Interviewer: What surface does this antibody Fv cover on its target, an alpha/beta fold hydrolase from Enterobacteriaceae?

The target, possibly a single domain of the protein: MNTIYERGASPFIPGFELRDVVLENGIMLRVAIGGSGAPLVMLHGHPQNHVTWRKVAPELAKYYTVILPDLRGYGDSSKPASDETHRPYSKRVMANDIVMLMNALQIQTFSFIGDG

The starting design: VH: EVQLVESGPALVKPTQTLTLTCSFSGFSLSTSGVDISWIRQPPGKALEWLALIVVEKIKDYITYSSSLKTRLTISKDTSKSQVVLTMTNMDPVDTATYYCARRLVVGGIVWRAFGLWGRGTLVTVSS VL: QPVLTQPPSASGTPGQRVTISCSGSSSNIGKYLVSWYQQVPGTAPKLLIYGNNKRPSGVPDRFSGSKSATSASLAISGLQSEDEADYYCAADDDSGPLAYVFGGGTKLTVL

This is the structural model for those sequences.
């Protein structure tokens, strides 16, 4: 069972709660979660963070359980050092973080929206 | 019954390395999502958080107080049900009671609050 | 200098209500949840309040917590002699990942 720390209400996105989720690979992701219904994950692009979704997420939360992570290296999530291979920030590694996040939240199926 | 017990030397000389052990029963570090923190309290002074380890399946999450991180190392020994804190270059200002503590879980929710504490161990740093 | 500021002492008589303040900033109390701990001299701290205003099992309901902006308050109603102890507020802080800070503590005397 993963450790999910309750951090309190989002100061930026009305109706959303902040959580810090420690993944199986030792990465910690900050996540804003709000709404009810089918899970919808919204992924920010470079160099943003989850707050980029603040204008649309509350409306979507009327219909979905909306999940807004800060990707590794961004916002308040873990920022592991990059090396010359750039493997710690490969698309495959970052996608695996999202799979681990969904597992930690006990979500097996979800839709997603990406920005970039 | 869940218990935490700190152990280590009562007296350390300046510049020496302190090694403290948190021994626990009633839960296992072999399962993911278990955490231990170290907190200290100088005599008559405030509590100070030092370090956290969160046990995970592939790699543990570890973080330290920013002011002390160059002196601290936290590790686990799953087979002994222990967490170990090492603090280098001890100084008389590091004289304190050292506690290990565990997060509060209520209703399946993990809270940033320490619901379980050991009794503490006093470490005096003196020539 | 503790990151969270508390009065160094407080006092009351049995049966009275006492409040203990905790002043922080936007990088801790203004952003994160507040906890309170009771420490009887010579013993380990005991959690009284978590999540701003919630009590763990076994803590009497005469203890209550609240938070407004960057400040928090612990209230003790129906003060009893056994409440004589040190009280610490605490919160997460942006000084580091999952960093945690305590107030300087308040010595409560029951007259």

Designer: It covers two stretches. CDR-H1, CDR-H3 and VL meet the target's N-terminal segment, M1 to G8, while CDR-H2 lies along the strands and loop from V22 to M28. Numbering is sequential in each chain. Every structure here, and every gain, loss or tie, is computed rather than measured.

Interviewer: Each round builds on the best design so far, the parent. What about V to I at VH position 54, with K to G at VL position 31?

Designer: VH V54 rests against target V22, and VL K31 grazes target R7. The pair ranks far worse. No reliable pose emerges, so contacts cannot explain the drop.

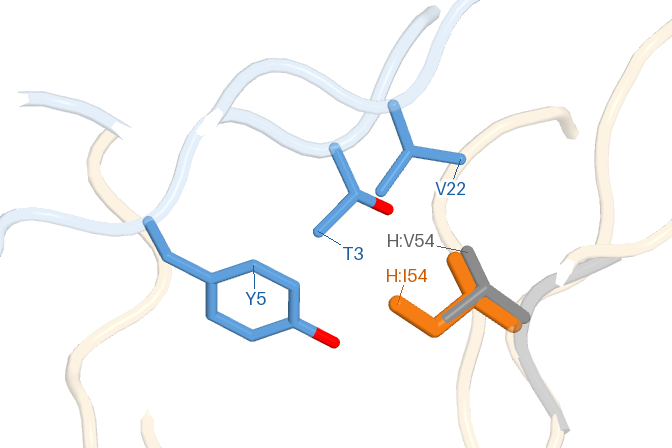
V to I at VH position 54 is overlaid on the parent's pose, with the old side chain gray, the new one orange, and target T3, Y5 and V22 blue. Each close-up shows one of several predicted models, with close polar atoms joined by dashes; the text goes by what most predictions agree on, which may be fewer bonds.

Interviewer: And L to P at VL position 98?

Designer: This leucine lies against target Y5. The swap is strongly disfavored by the calculation, again without a dependable pose. Proline restricts the backbone and may distort CDR-L3.

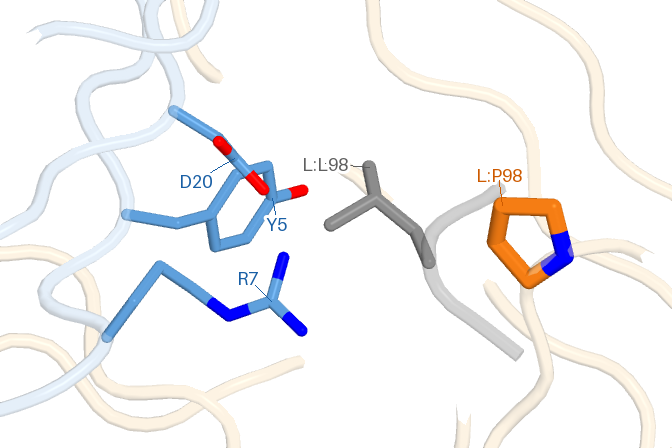
L to P at VL position 98 is overlaid on the parent's pose near target Y5, R7 and D20.

Interviewer: What does E to Q at VH position 56 do?

Designer: The glutamate touches target V22, L23 and E24. Glutamine ranks better, giving a new parent. It keeps those contacts, and VH V110 gains target N2, although CDR-H1 loses hydrogen bonds. Removing a negative charge beside the target's acidic E24 plausibly eases repulsion.

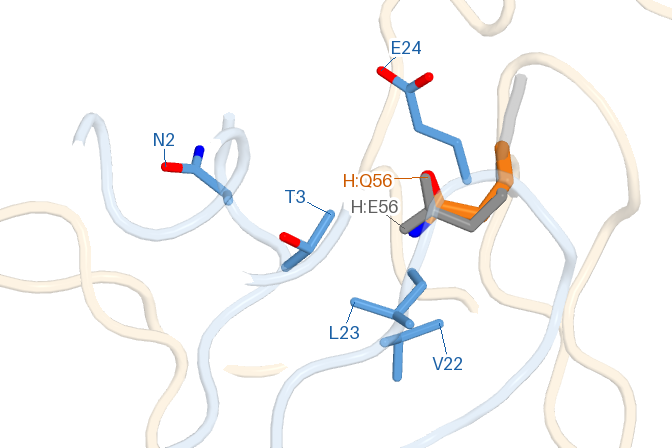
E to Q at VH position 56 appears with target V22, L23 and E24.

Interviewer: Suppose VH takes V to E at position 54, K to I at 57 and V to T at 105, while VL takes L to I at 33?

Designer: In that order, the old residues contact target V22, E24, N2 and the E6 to G8 stretch. The variant underperforms badly in silico. The pose shifts: VH I57 meets target M1 and E24, but the other three make faint or no contact, and VH I58 loses its backbone hydrogen bond to target E24. Charge at the nonpolar VH position 54 may contribute.

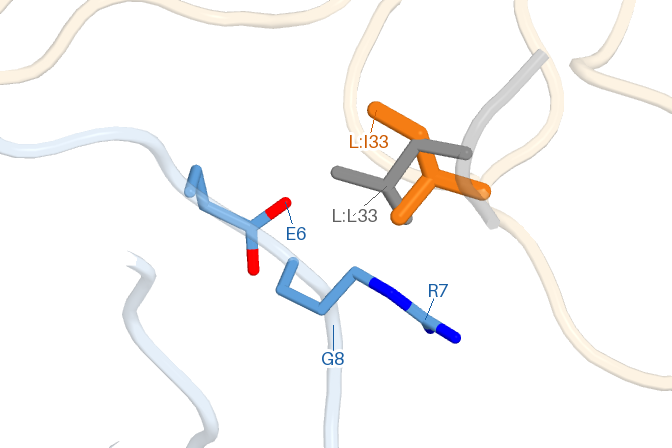
L to I at VL position 33 appears with target E6, R7 and G8.

Interviewer: How about V to T at VH position 105, with N to D at VL position 52?

Designer: VH V105 touches target N2, while VL N52 has no lasting contact. The ranking is essentially unchanged, so the parent stays. Threonine only brushes N2 and aspartate remains unengaged, suggesting that neither position carries much weight.

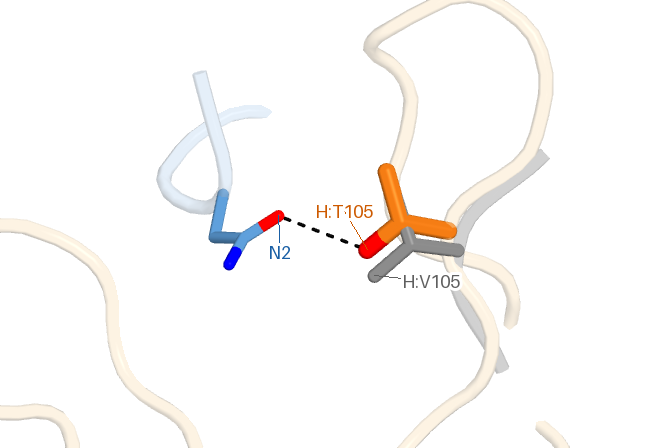
V to T at VH position 105 appears beside target N2.

Interviewer: And I to L at VH position 109?

Designer: The isoleucine sits against target I4 and E6. Leucine ranks about level, leaving the parent in place. It also reaches target R19, but that apparently adds little.

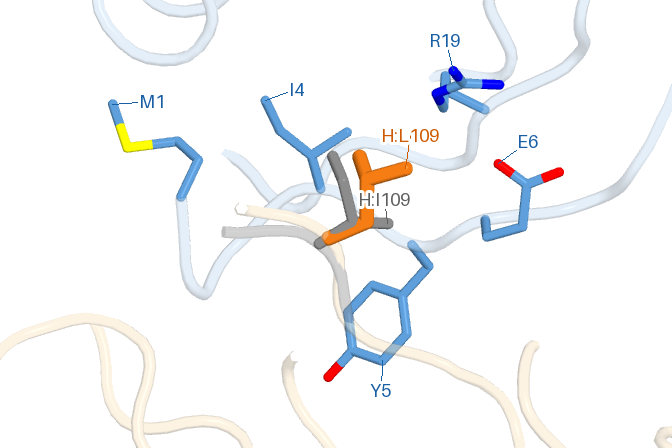
I to L at VH position 109 appears with target I4, E6 and R19.

Interviewer: What follows from Q to H at VH position 56 and Y to Q at VL position 32?

Designer: VH Q56 lies along target V22 to E24, and VL Y32 leans on target R7. This round ranks far worse. Histidine keeps V22 and hydrogen-bonds to the target's L23 backbone, but CDR-H2 loses backbone bonds to target E24 and G26, and VL Q32 scarcely reaches R7. Either disturbance could be responsible.

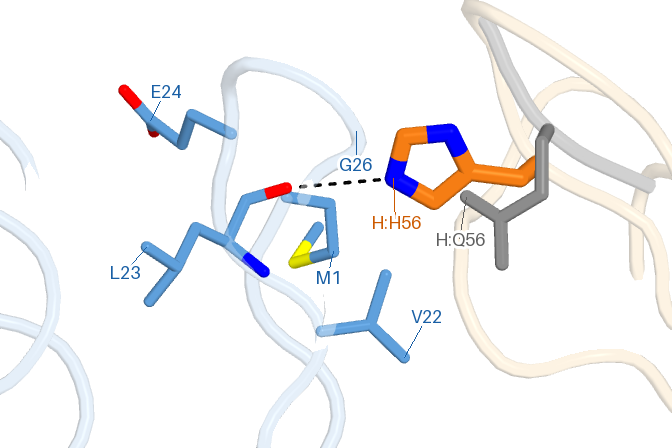
Q to H at VH position 56 appears near target V22, L23 and E24, with the parent overlaid on the new pose.

Interviewer: What about I to L at VH position 109 together with W to Y at VH position 111?

Designer: Both old residues touch target E6, and the isoleucine also meets I4. The pair outperforms the parent in silico and replaces it. Leucine again adds target R19, tyrosine keeps E6, and VL Y32 gains a hydrogen bond to target R30. Since leucine alone is neutral, the smaller aromatic probably helps, by itself or in combination.

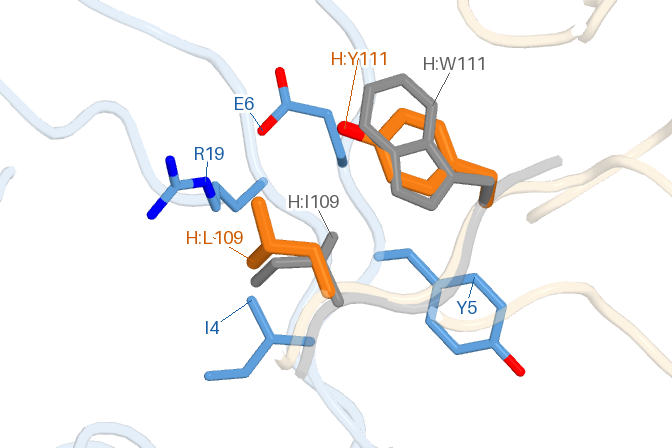
I to L at VH position 109 and W to Y at 111 appear with target I4, Y5, E6 and R19.

Interviewer: Now take D to N at VH position 35, R to F at VH 103, L to F at VL 98 and A to L at VL 99.

Designer: In the parent, VH D35 hydrogen-bonds to target Y5, VH R103 grazes target N2, VL L98 touches target Y5, R7 and D20, and VL A99 has no stable partner. The set is favored by the calculation and carried forward. VH F103 settles against Y5, VH N35 only brushes it, and neither VL residue holds a target contact. Aromatic packing on Y5 may outweigh the losses, but no swap is isolated.

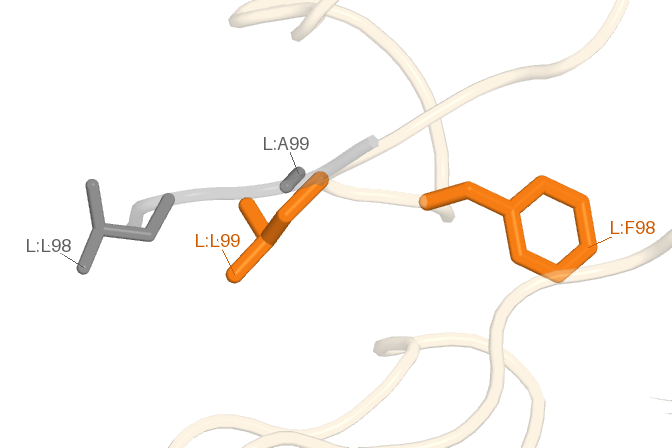
L to F at VL position 98 and A to L at 99 appear with the parent overlaid on the new pose and no target residue close enough to draw.

Interviewer: How do Y to R at VH position 61 and R to K at VH position 112 fare?

Designer: The tyrosine spans target V22, G26 and M28, and the arginine touches target Y5 near R7. Together the swaps rank worse. Lysine reproduces the arginine's contacts, whereas VH R61 trades broad packing for a hydrogen bond to the G26 backbone. Losing the ring on that nonpolar patch is the likelier cost.

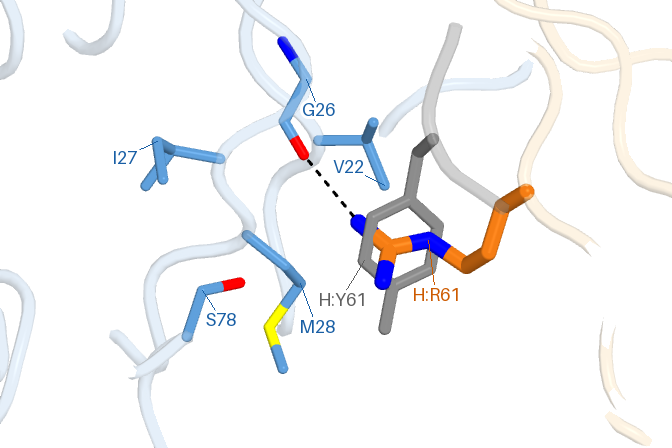
Y to R at VH position 61 appears with target V22, G26 and M28.

Interviewer: And Y to E at VH position 61, with D to E at VL position 92?

Designer: The tyrosine covers that same patch, and VL D92 forms a salt bridge with target R7. The calculation heavily disfavors this pair. VH E61 merely skims target Y5, and the salt bridge disappears. Glutamate probably suits the nonpolar patch poorly, and its extra length may misplace the charge in VL.

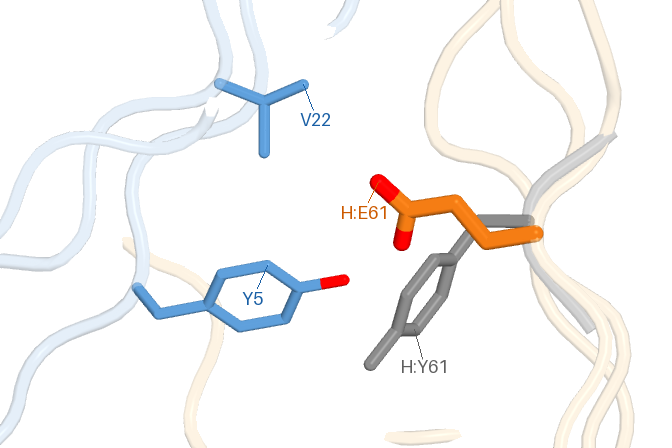
Y to E at VH position 61 appears near target Y5 and V22, with the parent overlaid on the new pose.

Interviewer: What of I to G at VH position 58 and D to Y at VL position 94?

Designer: VH I58 holds target E24 through packing and a backbone hydrogen bond, while VL D94 sits near the like-charged target D76. The variant underperforms in silico. Tyrosine hydrogen-bonds to target R7, but glycine hardly meets E24 and neighboring contacts loosen, perhaps because CDR-H2 grows more flexible.

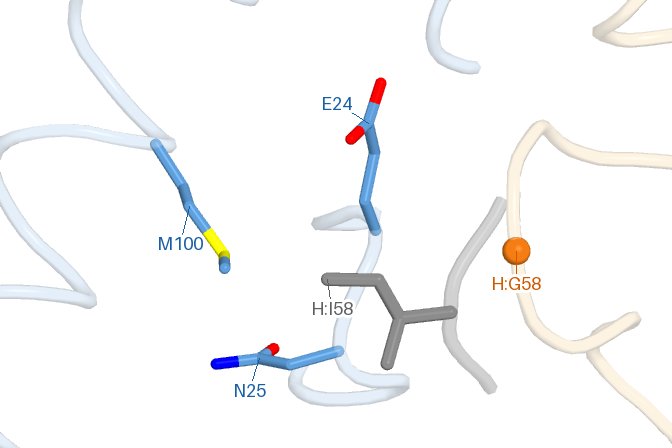
I to G at VH position 58 appears with target E24, N25 and M100.

Interviewer: Suppose V to K at VH position 54 accompanies R to K at VH position 112?

Designer: Valine contacts target V22, and arginine contacts target Y5. The result ranks far worse. VH K112 preserves its contacts. VH K54 reaches target N2, Y5 and V22, yet VH K57 loses its salt bridge to target E24. A long, charged side chain may crowd the site despite touching more.

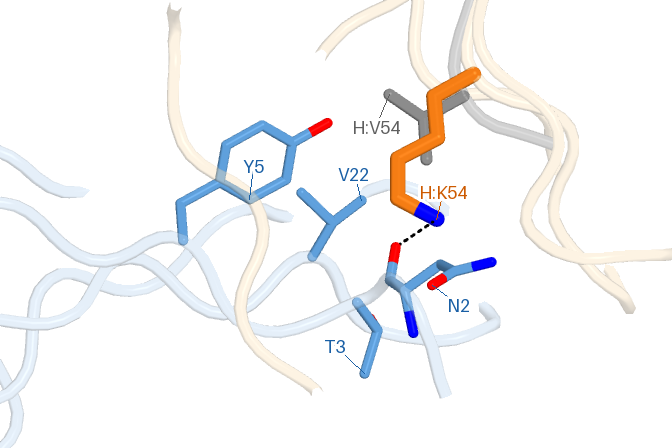
V to K at VH position 54 appears with target N2, T3, Y5 and V22.

Interviewer: What happens with K to Y at VH position 59 and D to G at VH position 60?

Designer: The lysine's backbone bonds to target E24 and G26, and it also touches N25. The aspartate grazes G26. These swaps are disfavored by the calculation. Tyrosine lies on target V22, G26 and M28 without those backbone bonds, suggesting that the new packing cannot replace them.

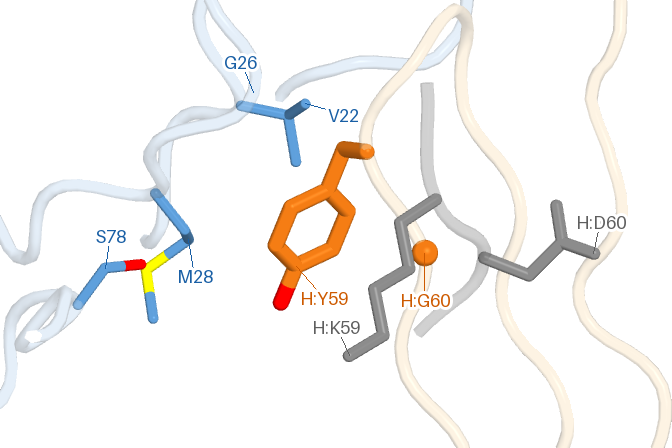
K to Y at VH position 59 and D to G at 60 appear near target V22, G26 and M28, with the parent overlaid on the new pose.

Interviewer: And G to N at VH position 33, L to I at VH 109, A to G at VH 113 and Y to F at VL 32?

Designer: The glycine skims target N2 and T3, the leucine meets target I4, E6 and R19, the alanine is unengaged, and the tyrosine touches target R7. This combination ranks worse. Asparagine fits against N2 and T3 and phenylalanine keeps R7, but isoleucine loses R19, and VH Q56 drops its hydrogen bond to target L23. The contacts single out no cause.

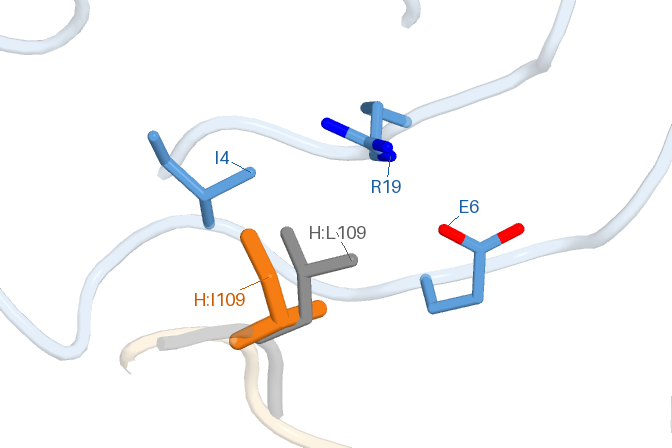
L to I at VH position 109 appears with target I4, E6 and R19.

Interviewer: Which design is best overall?

Designer: The one from the ninth round, which ranks far better than the start and has a confidently predicted interface. It carries VH N35, Q56, F103, L109 and Y111, with VL F98 and L99.

Its sequence: VH: EVQLVESGPALVKPTQTLTLTCSFSGFSLSTSGVNISWIRQPPGKALEWLALIVVQKIKDYITYSSSLKTRLTISKDTSKSQVVLTMTNMDPVDTATYYCARFLVVGGLVYRAFGLWGRGTLVTVSS VL: QPVLTQPPSASGTPGQRVTISCSGSSSNIGKYLVSWYQQVPGTAPKLLIYGNNKRPSGVPDRFSGSKSATSASLAISGLQSEDEADYYCAADDDSGPFLYVFGGGTKLTVL

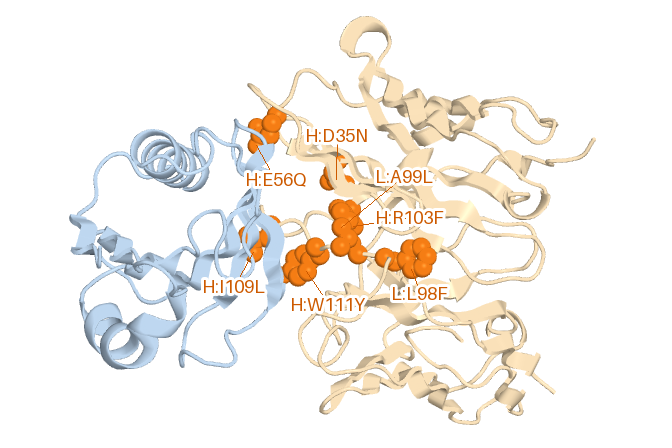
The final complex shows the target in pale blue, the binder in pale orange, and side chains that differ from the start as orange spheres.

Interviewer: So what does this target want from a binder?

Designer: The predictions favor a CDR-H2 whose backbone, at VH I58 and K59, pairs with target E24 and G26. Around it they favor compact valine at VH 54, neutral glutamine at 56, lysine at 57 opposite E24, and an aromatic at 61 over target V22 and M28.

Along the target's N-terminal strand, the favored design has backbone pairing through VH V110, aromatics at VH 103 and 111 against target Y5 and E6, and VL Y32 and D92 on target R7.

Most swaps come in groups, so individual preferences remain inferences. Still, the predictions argue against larger side chains at VH 54, charge at VH 61, glycine at VH 58 or 60, a longer acid at VL 92 and proline at VL 98.